# Designing a nanobody against a thioredoxin-like protein

The target was a thioredoxin-like fold domain-containing protein from Rhodobacterales, and the sequence used may represent just one domain of it.

Target sequence: MTRHIFPALMLWAMTAVATPALADPRLVMVEQPGCVYCARWDAEIAPIYPKTAEGRFAPLLRADLRADPPDGIIYDRPVSFTPTFVLIDDGHELARIEGYPGDNFFWSLLEQMLRDHTGFEPAPS

The site combined a helical face with a neighbouring patch of strand and loops. The binder was a nanobody, a single antibody domain of 126 residues.

Starting nanobody: QVQLQESGGGLVQAGGSLTLSCAVSGLTSSILILGWFRQAPGKEREFVAAIFVSYGRTYYTDSVKGRFTISRDNAKNTVFLQMNSLKPEDTAVYYCAARSRSRGVANDIVDMFDYWGQGTQVTVSS

The two are predicted to dock like this:
Amino acid sequence: MTRHIFPALMLWAMTAVATPALADPRLVMVEQPGCVYCARWDAEIAPIYPKTAEGRFAPLLRADLRADPPDGIIYDRPVSFTPTFVLIDDGHELARIEGYPGDNFFWSLLEQMLRDHTGFEPAPS
Amino acid sequence: QVQLQESGGGLVQAGGSLTLSCAVSGLTSSILILGWFRQAPGKEREFVAAIFVSYGRTYYTDSVKGRFTISRDNAKNTVFLQMNSLKPEDTAVYYCAARSRSRGVANDIVDMFDYWGQGTQVTVSS
């Protein structure tokens, strides 16, 4: 039963290779207690992030600087600075933004990173 | 390996206008953001305006919104600051700055920028 069904499931998985829904991007925010710029991001960005096109495209995942990366996540290099925002696709780092220079610059840095490394399409200006 | 050179500074009366230019040379393909900063005597360098090279988004400090416009001429690798309705408090040395692709940690707007020009003086008389 299972062995005879695997070829059909594998064929469906092969045809589904053209469906990018299997490799959804995530934005990992690496943070730590007492991080002033993390607290500013939490006040200025966090409440609206999931309501934006960027936030829906790359949902937020929080990580602690002192802990191992979240399950299934691999950074290209150690994170040594907070906040650090790691763009992850299929568990692997595509790019990162180190620091939080204020809300105006954050959105533009994020859009540039998403457009440079993914199929993200920003809203028309 | 980016070089920035400002020009266009000078003396102008309050309410007047002035256009600053910044010639950008060297490894220009590595530049992500171009900006203008200013420093008045005895004060810290402060952010004025920025433009993102790839997508043209612009940002301004609150005190210059509606009066200053940053723009870029892609063909000539030049960034401009059009300054209108100038006030005596706009008197400062104005610096062109660039953020390259290789620039790392940036928790402060000034720290975002790794290349700087030598500055051009703008003096607004009352």

Residues are numbered sequentially along each chain, without an antibody numbering scheme. All structures and binding effects described here came from computation, and none was measured.

The target's helical face ran from Asn104 and the hydrophobic Phe105 and Leu109 to the polar Glu111, Gln112, Arg115 and Asp116. The nanobody's CDR2 loop lay along this face. Its CDR3 loop also met Phe105 and reached across to the target's Tyr37, Phe81 and the stretch from Glu98 to Pro101. Each trial altered the best design so far, called the template, and was judged against it.

## The edges of the interface

The first trial put serine in place of Arg57 in CDR2 and isoleucine in place of Val105 in CDR3. Going by the prediction, this variant may well bind as tightly as the template. Arg57 had formed a salt bridge with the target's Glu111, whereas the short serine made no steady contact. Isoleucine rested on the target's Phe81 just as valine had. The salt bridge therefore seemed dispensable, although the paired changes could have offset each other. Neither was kept.

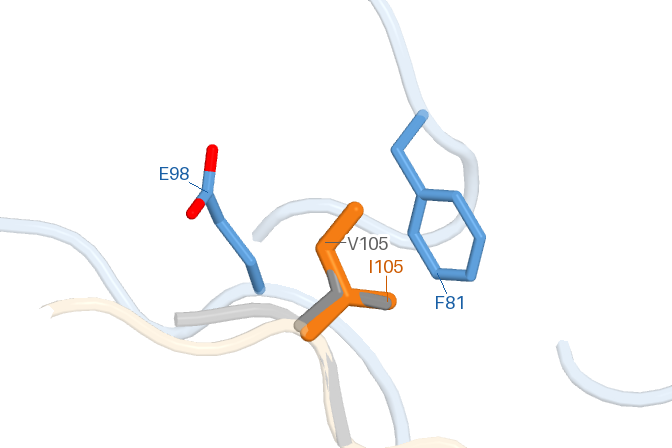
Isoleucine in place of Val105 near the target's Phe81 and Glu98, with the old side chain gray, the new one orange and the target's residues blue. Throughout, dashed lines are the polar contacts of just the one model drawn; a bond that most other predictions lack is treated as absent in the text.

Next came lysine in place of Arg101 and tyrosine in place of Gly104, both in CDR3. Together they were predicted to be neutral for affinity. Arg101 had only grazed the target's Asp116, and lysine had no lasting contact. Tyrosine, for all its bulk, brushed the target's Glu98 as lightly as glycine had. The binder's Asp108 gained a hydrogen bond to the target's Tyr37, but with no evident net benefit, and the template stayed.

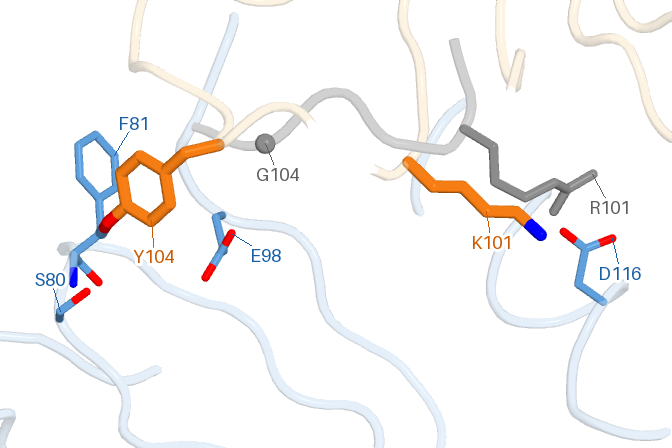
Tyrosine in place of Gly104 and lysine in place of Arg101, with the target's Ser80, Phe81, Glu98 and Asp116.

For asparagine in place of the binder's Gly104, the computed binding call was no change. Asparagine also scarcely reached the target's Glu98, while elsewhere the binder's Arg57 settled against the target's Glu111. Position 104 appeared to lie too far out for its side chain to matter much, and glycine remained.

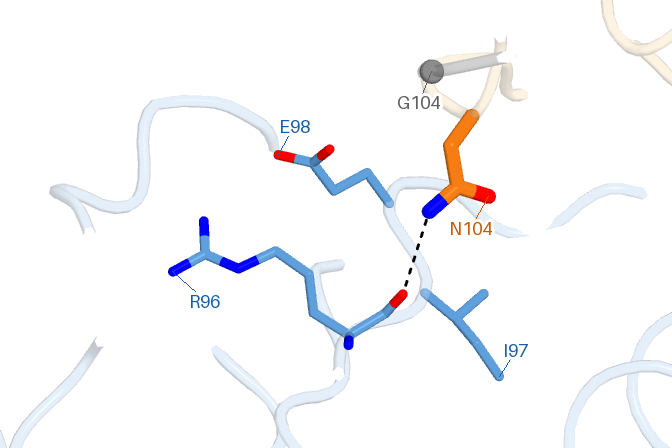
Asparagine in place of Gly104, beside the target's Arg96, Ile97 and Glu98.

## The polar end of the helix

The following trial placed lysine in place of Ser54 in CDR2 and threonine in place of Ser100 in CDR3. Predicted binding by this variant surpassed that of the template. Ser54 had been in only faint contact with the target's Gln112, but the long, positively charged lysine formed a salt bridge with the target's Asp116. Neither serine nor threonine at binder position 100 touched the target steadily, and the binder's Asn107 lost its packing on the target's Phe81. The new charge pair was the likeliest explanation, though the two changes were not separated. Both entered the template.

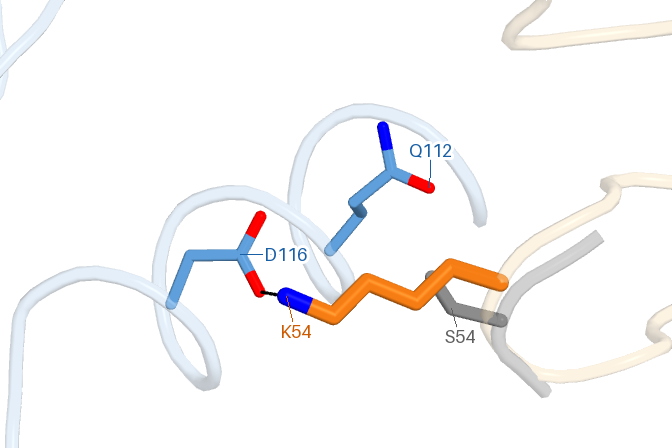
Lysine in place of Ser54, with the target's Gln112 and Asp116.

With serine back in place of Lys54 and glycine in place of its neighbour Tyr55, modelled binding deteriorated. Serine traded the salt bridge with the target's Asp116 for a hydrogen bond to the target's Arg115. Tyr55 had lain against the target's Gln112 and Arg115 and hydrogen-bonded to Asp116, and glycine preserved none of this. Further away, the binder's Phe113 came off the target's Phe105, and the binder's Asn107 lost a backbone hydrogen bond to the target's Tyr37. Either change could have contributed, and both were discarded.

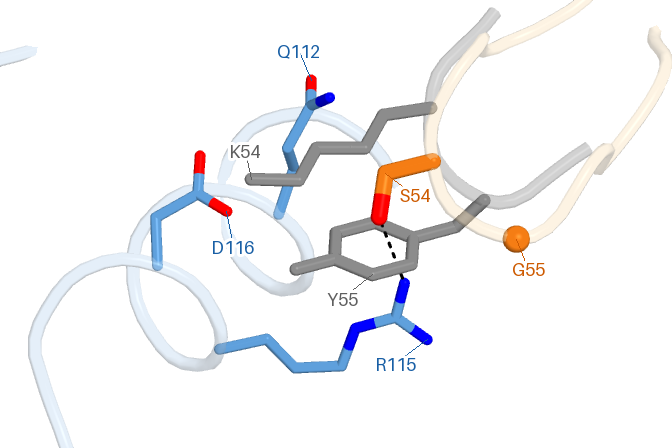
Glycine in place of Tyr55 and serine in place of Lys54, with the target's Gln112, Arg115 and Asp116.

## The hydrophobic patch and the adjoining strand

Another trial combined tyrosine in place of Ile33 in CDR1 with leucine in place of Ala106 in CDR3. By the computation, this variant may well bind far less tightly than the template. Ile33 had packed on the target's Phe105, and Ala106 had made backbone-to-backbone hydrogen bonds with the target's Glu98 and Tyr100. The variant could not be placed on the target with confidence, so its new contacts were unknown. Both replacements were bulkier, and crowding at either close-fitting position was a plausible cause. The template was retained.

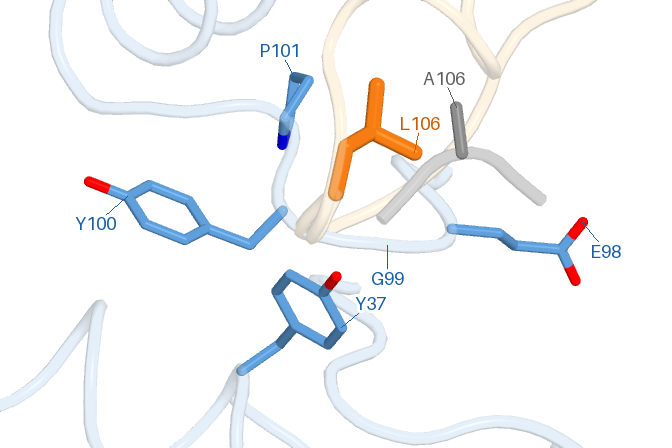
Leucine in place of Ala106, with the variant laid onto the earlier design's pose beside the target's Tyr37 and Glu98 to Pro101.

Leucine in place of Phe52 in CDR2, together with aspartate in place of Asn107 in CDR3, sharply reduced predicted affinity. Phe52 had covered the target's Phe105, Ser108 and Leu109. Asn107 had nestled against the target's Tyr37 and Gly99, with hydrogen bonds involving Tyr37 and the backbone of the target's Tyr100. Again no reliable pose emerged. Leucine lacks the broad aromatic face, and aspartate exchanges a hydrogen-bond donor for a negative charge, so either might have been responsible. Neither was adopted.

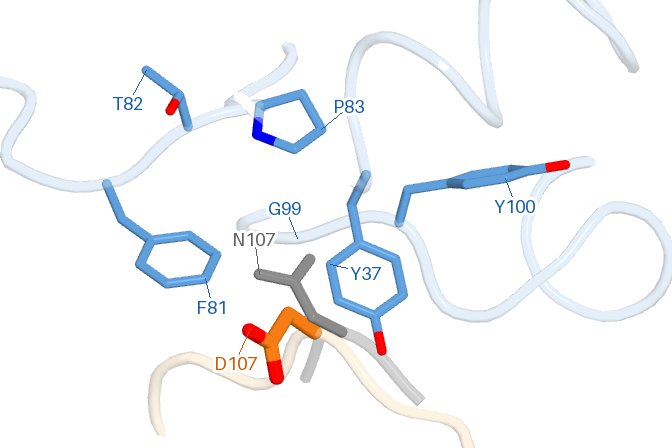
Aspartate in place of Asn107, among the target's Tyr37, Phe81, Thr82, Pro83, Gly99 and Tyr100.

For histidine in place of Tyr59 in CDR2, the computed binding call was a gain. Tyrosine had packed on the target's Asn104 and hydrogen-bonded to its backbone. Histidine kept these interactions, extended its packing to the target's Phe105 and Ser108, and hydrogen-bonded to Ser108. The binder's Asn107 also regained the target's Phe81. A smaller ring with two polar nitrogens probably suited this border between polar and hydrophobic surface. His59 joined the template.

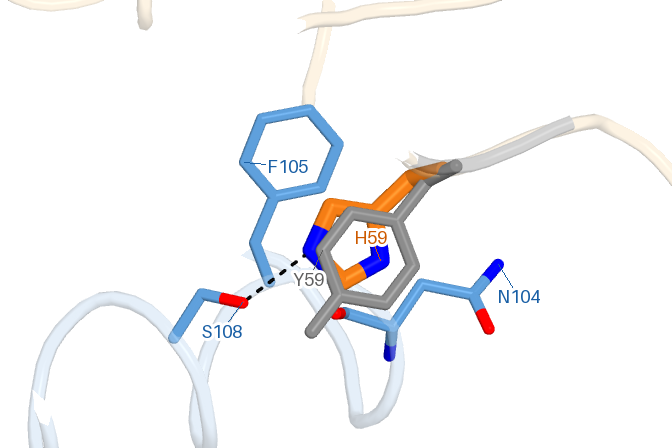
Histidine in place of Tyr59, with the target's Asn104, Phe105 and Ser108.

## Side chains across CDR2 and CDR3

Isoleucine in place of the binder's Val105 was then tried alone, and its predicted binding resembled that of the template. Both side chains packed on the target's Phe81 and Glu98. The extra carbon found no new partner, and valine stayed.

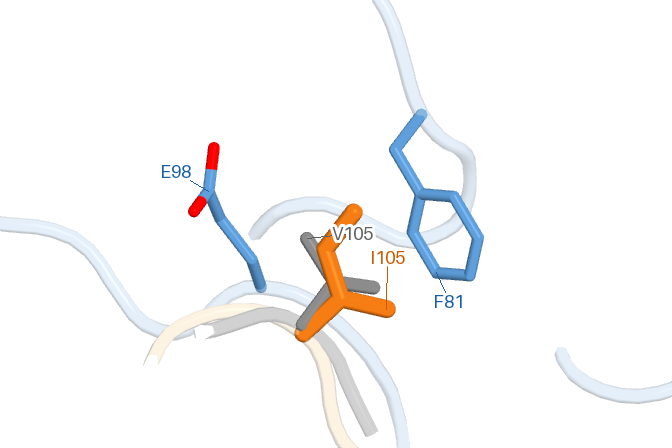
Isoleucine in place of Val105, against the target's Phe81 and Glu98.

With glycine in place of Tyr55 as a single change, modelled binding deteriorated severely. The packing on the target's Gln112 and Arg115 vanished, as did the hydrogen bond to Asp116. The binder's Arg57 and Phe113 also lost their packing on the target's Glu111 and Phe105, respectively. Because Lys54 was still present, this trial isolated the importance of Tyr55, whose ring and hydroxyl apparently helped seat the loop on the helix. Tyrosine was kept.

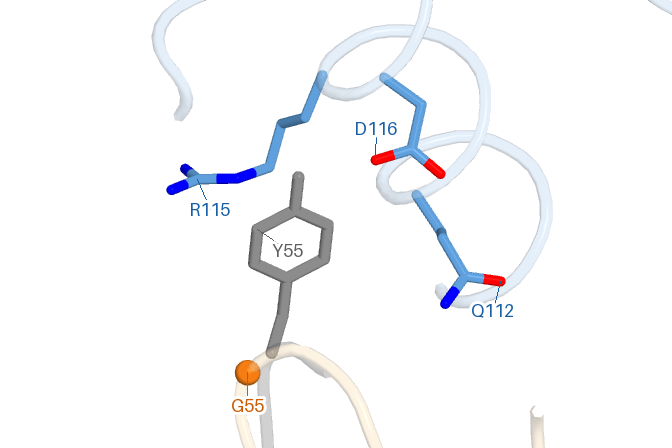
Glycine in place of Tyr55, facing the target's Gln112, Arg115 and Asp116.

The variant with alanine in place of the binder's Val105 may well bind more tightly than the template, according to the prediction. Alanine still packed on the target's Phe81 and Glu98, and the only addition was distant packing of the binder's Lys54 on the target's Asp116. These contacts did not clearly explain the result. Valine and isoleucine both branch next to the backbone, so removing that branch perhaps let the loop settle more easily. Ala105 was carried forward.

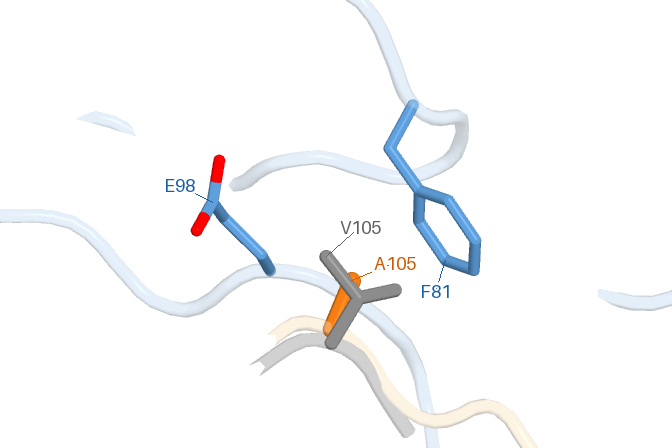
Alanine in place of Val105, against the target's Phe81 and Glu98.

Alanine in place of Phe52 greatly reduced predicted affinity. Where the ring had spanned the target's Phe105, Ser108 and Leu109, the methyl group merely skimmed Ser108. The binder's His59 lost its packing on Phe105 and Ser108, while its Arg57 moved to the target's Glu54 and Trp107 and its framework Phe47 met the target's Asn104. This rearrangement suggested that the nanobody had shifted once a central support was gone. Phe52 remained.

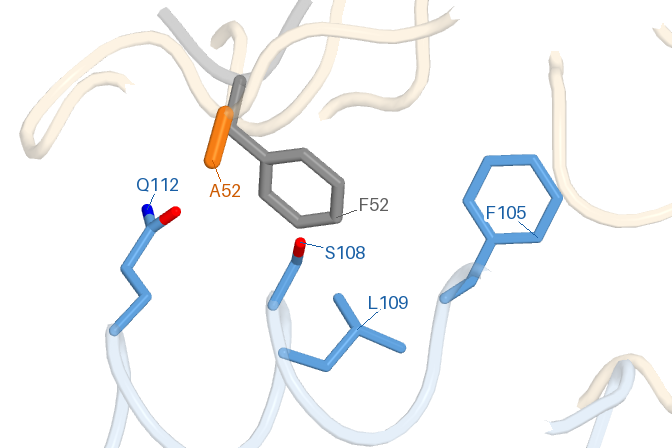
Alanine in place of Phe52, with the target's Phe105, Ser108, Leu109 and Gln112.

For arginine in place of Tyr55, the computed binding call was a large loss. Arginine formed a salt bridge with the target's Asp116, packed on the target's Arg115 and hydrogen-bonded to its backbone. However, it gave up tyrosine's packing on the target's Gln112, which the binder's Phe52 now touched, and it brought a positive charge close to Arg115. Repulsion and the missing ring probably outweighed the salt bridge. The template kept its tyrosine.

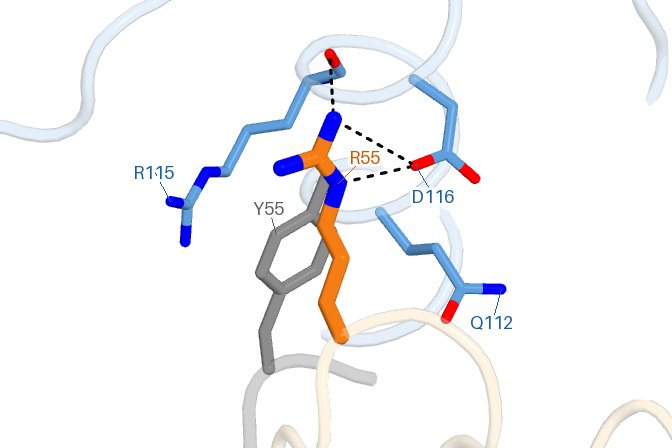
Arginine in place of Tyr55, with the target's Gln112, Arg115 and Asp116.

## Around the target's Phe105

With methionine in place of Phe113 in CDR3, predicted binding resembled that of the template. Phenylalanine had packed on the target's Phe105, whereas methionine hardly reached it. The binder's Lys54 also lost its packing on the target's Asp116. Neither contact appeared essential, and the change was not taken up.

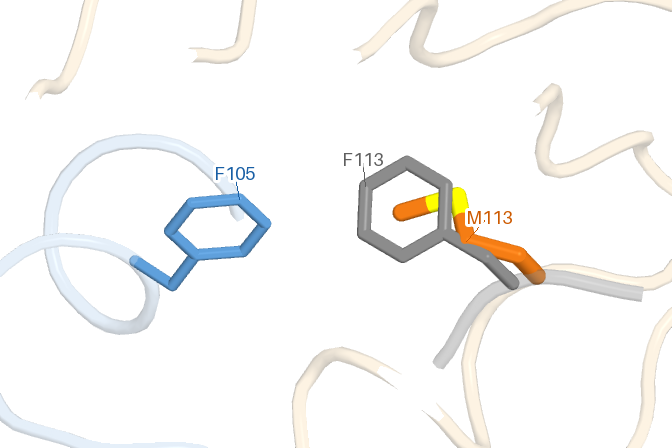
Methionine in place of Phe113, near the target's Phe105.

With glutamate in place of Ile33 in CDR1, modelled binding deteriorated steeply. Glutamate still packed on the target's Phe105, but pressing a carboxylate against a hydrophobic surface probably cost it favorable contact with water. CDR2 also rearranged: Phe52 met the target's Gln112, Arg57 met its Trp107 and Ser108, and Lys54 lost its packing on Asp116. Isoleucine stayed.

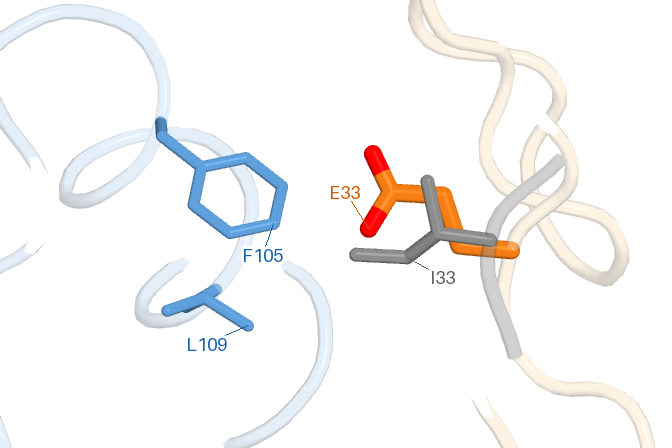
Glutamate in place of Ile33, with the target's Phe105 and Leu109.

## The whole interface

The best design carried lysine in place of Ser54, histidine in place of Tyr59, threonine in place of Ser100 and alanine in place of Val105. It was predicted to bind far better than the starting nanobody, and its interface was modelled with confidence.

Final nanobody: QVQLQESGGGLVQAGGSLTLSCAVSGLTSSILILGWFRQAPGKEREFVAAIFVKYGRTHYTDSVKGRFTISRDNAKNTVFLQMNSLKPEDTAVYYCAARTRSRGAANDIVDMFDYWGQGTQVTVSS

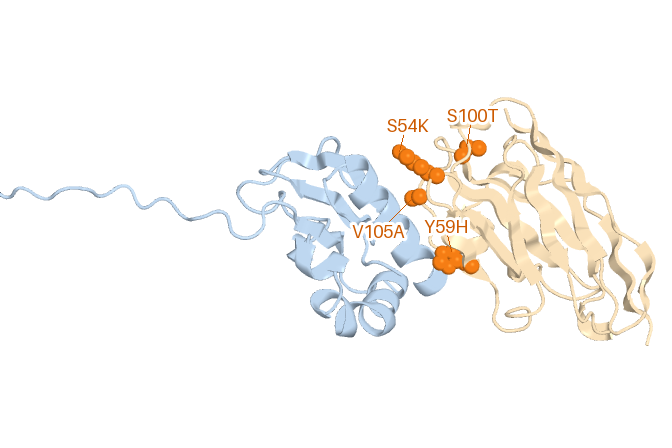
The final complex, with the target pale blue, the binder pale orange and the side chains that differ from the start as orange spheres.

The predictions favored a hydrophobic cover over the target's Phe105 and Leu109, with an aromatic ring at binder position 52 and an uncharged aliphatic side chain at 33. The binder's Phe47, Ala50, Ile109 and Met112 completed that cover but were never varied. Along the helix, the preferred binder residues were histidine at 59 for the target's Asn104 and Ser108, tyrosine at 55 for its Gln112, Arg115 and Asp116, and probably lysine at 54 for Asp116.

In CDR3, the predictions favored a small side chain at 105. Ala106 and Asn107, which hydrogen-bonded to the target's backbone, seemed worth preserving, although each was changed only as part of a pair. Binder positions 57, 101, 104 and 113 tolerated the replacements tried. The changes to avoid were removing the ring at 52 or 55, placing a negative charge at 33, and placing a positive charge at 55 beside the target's Arg115.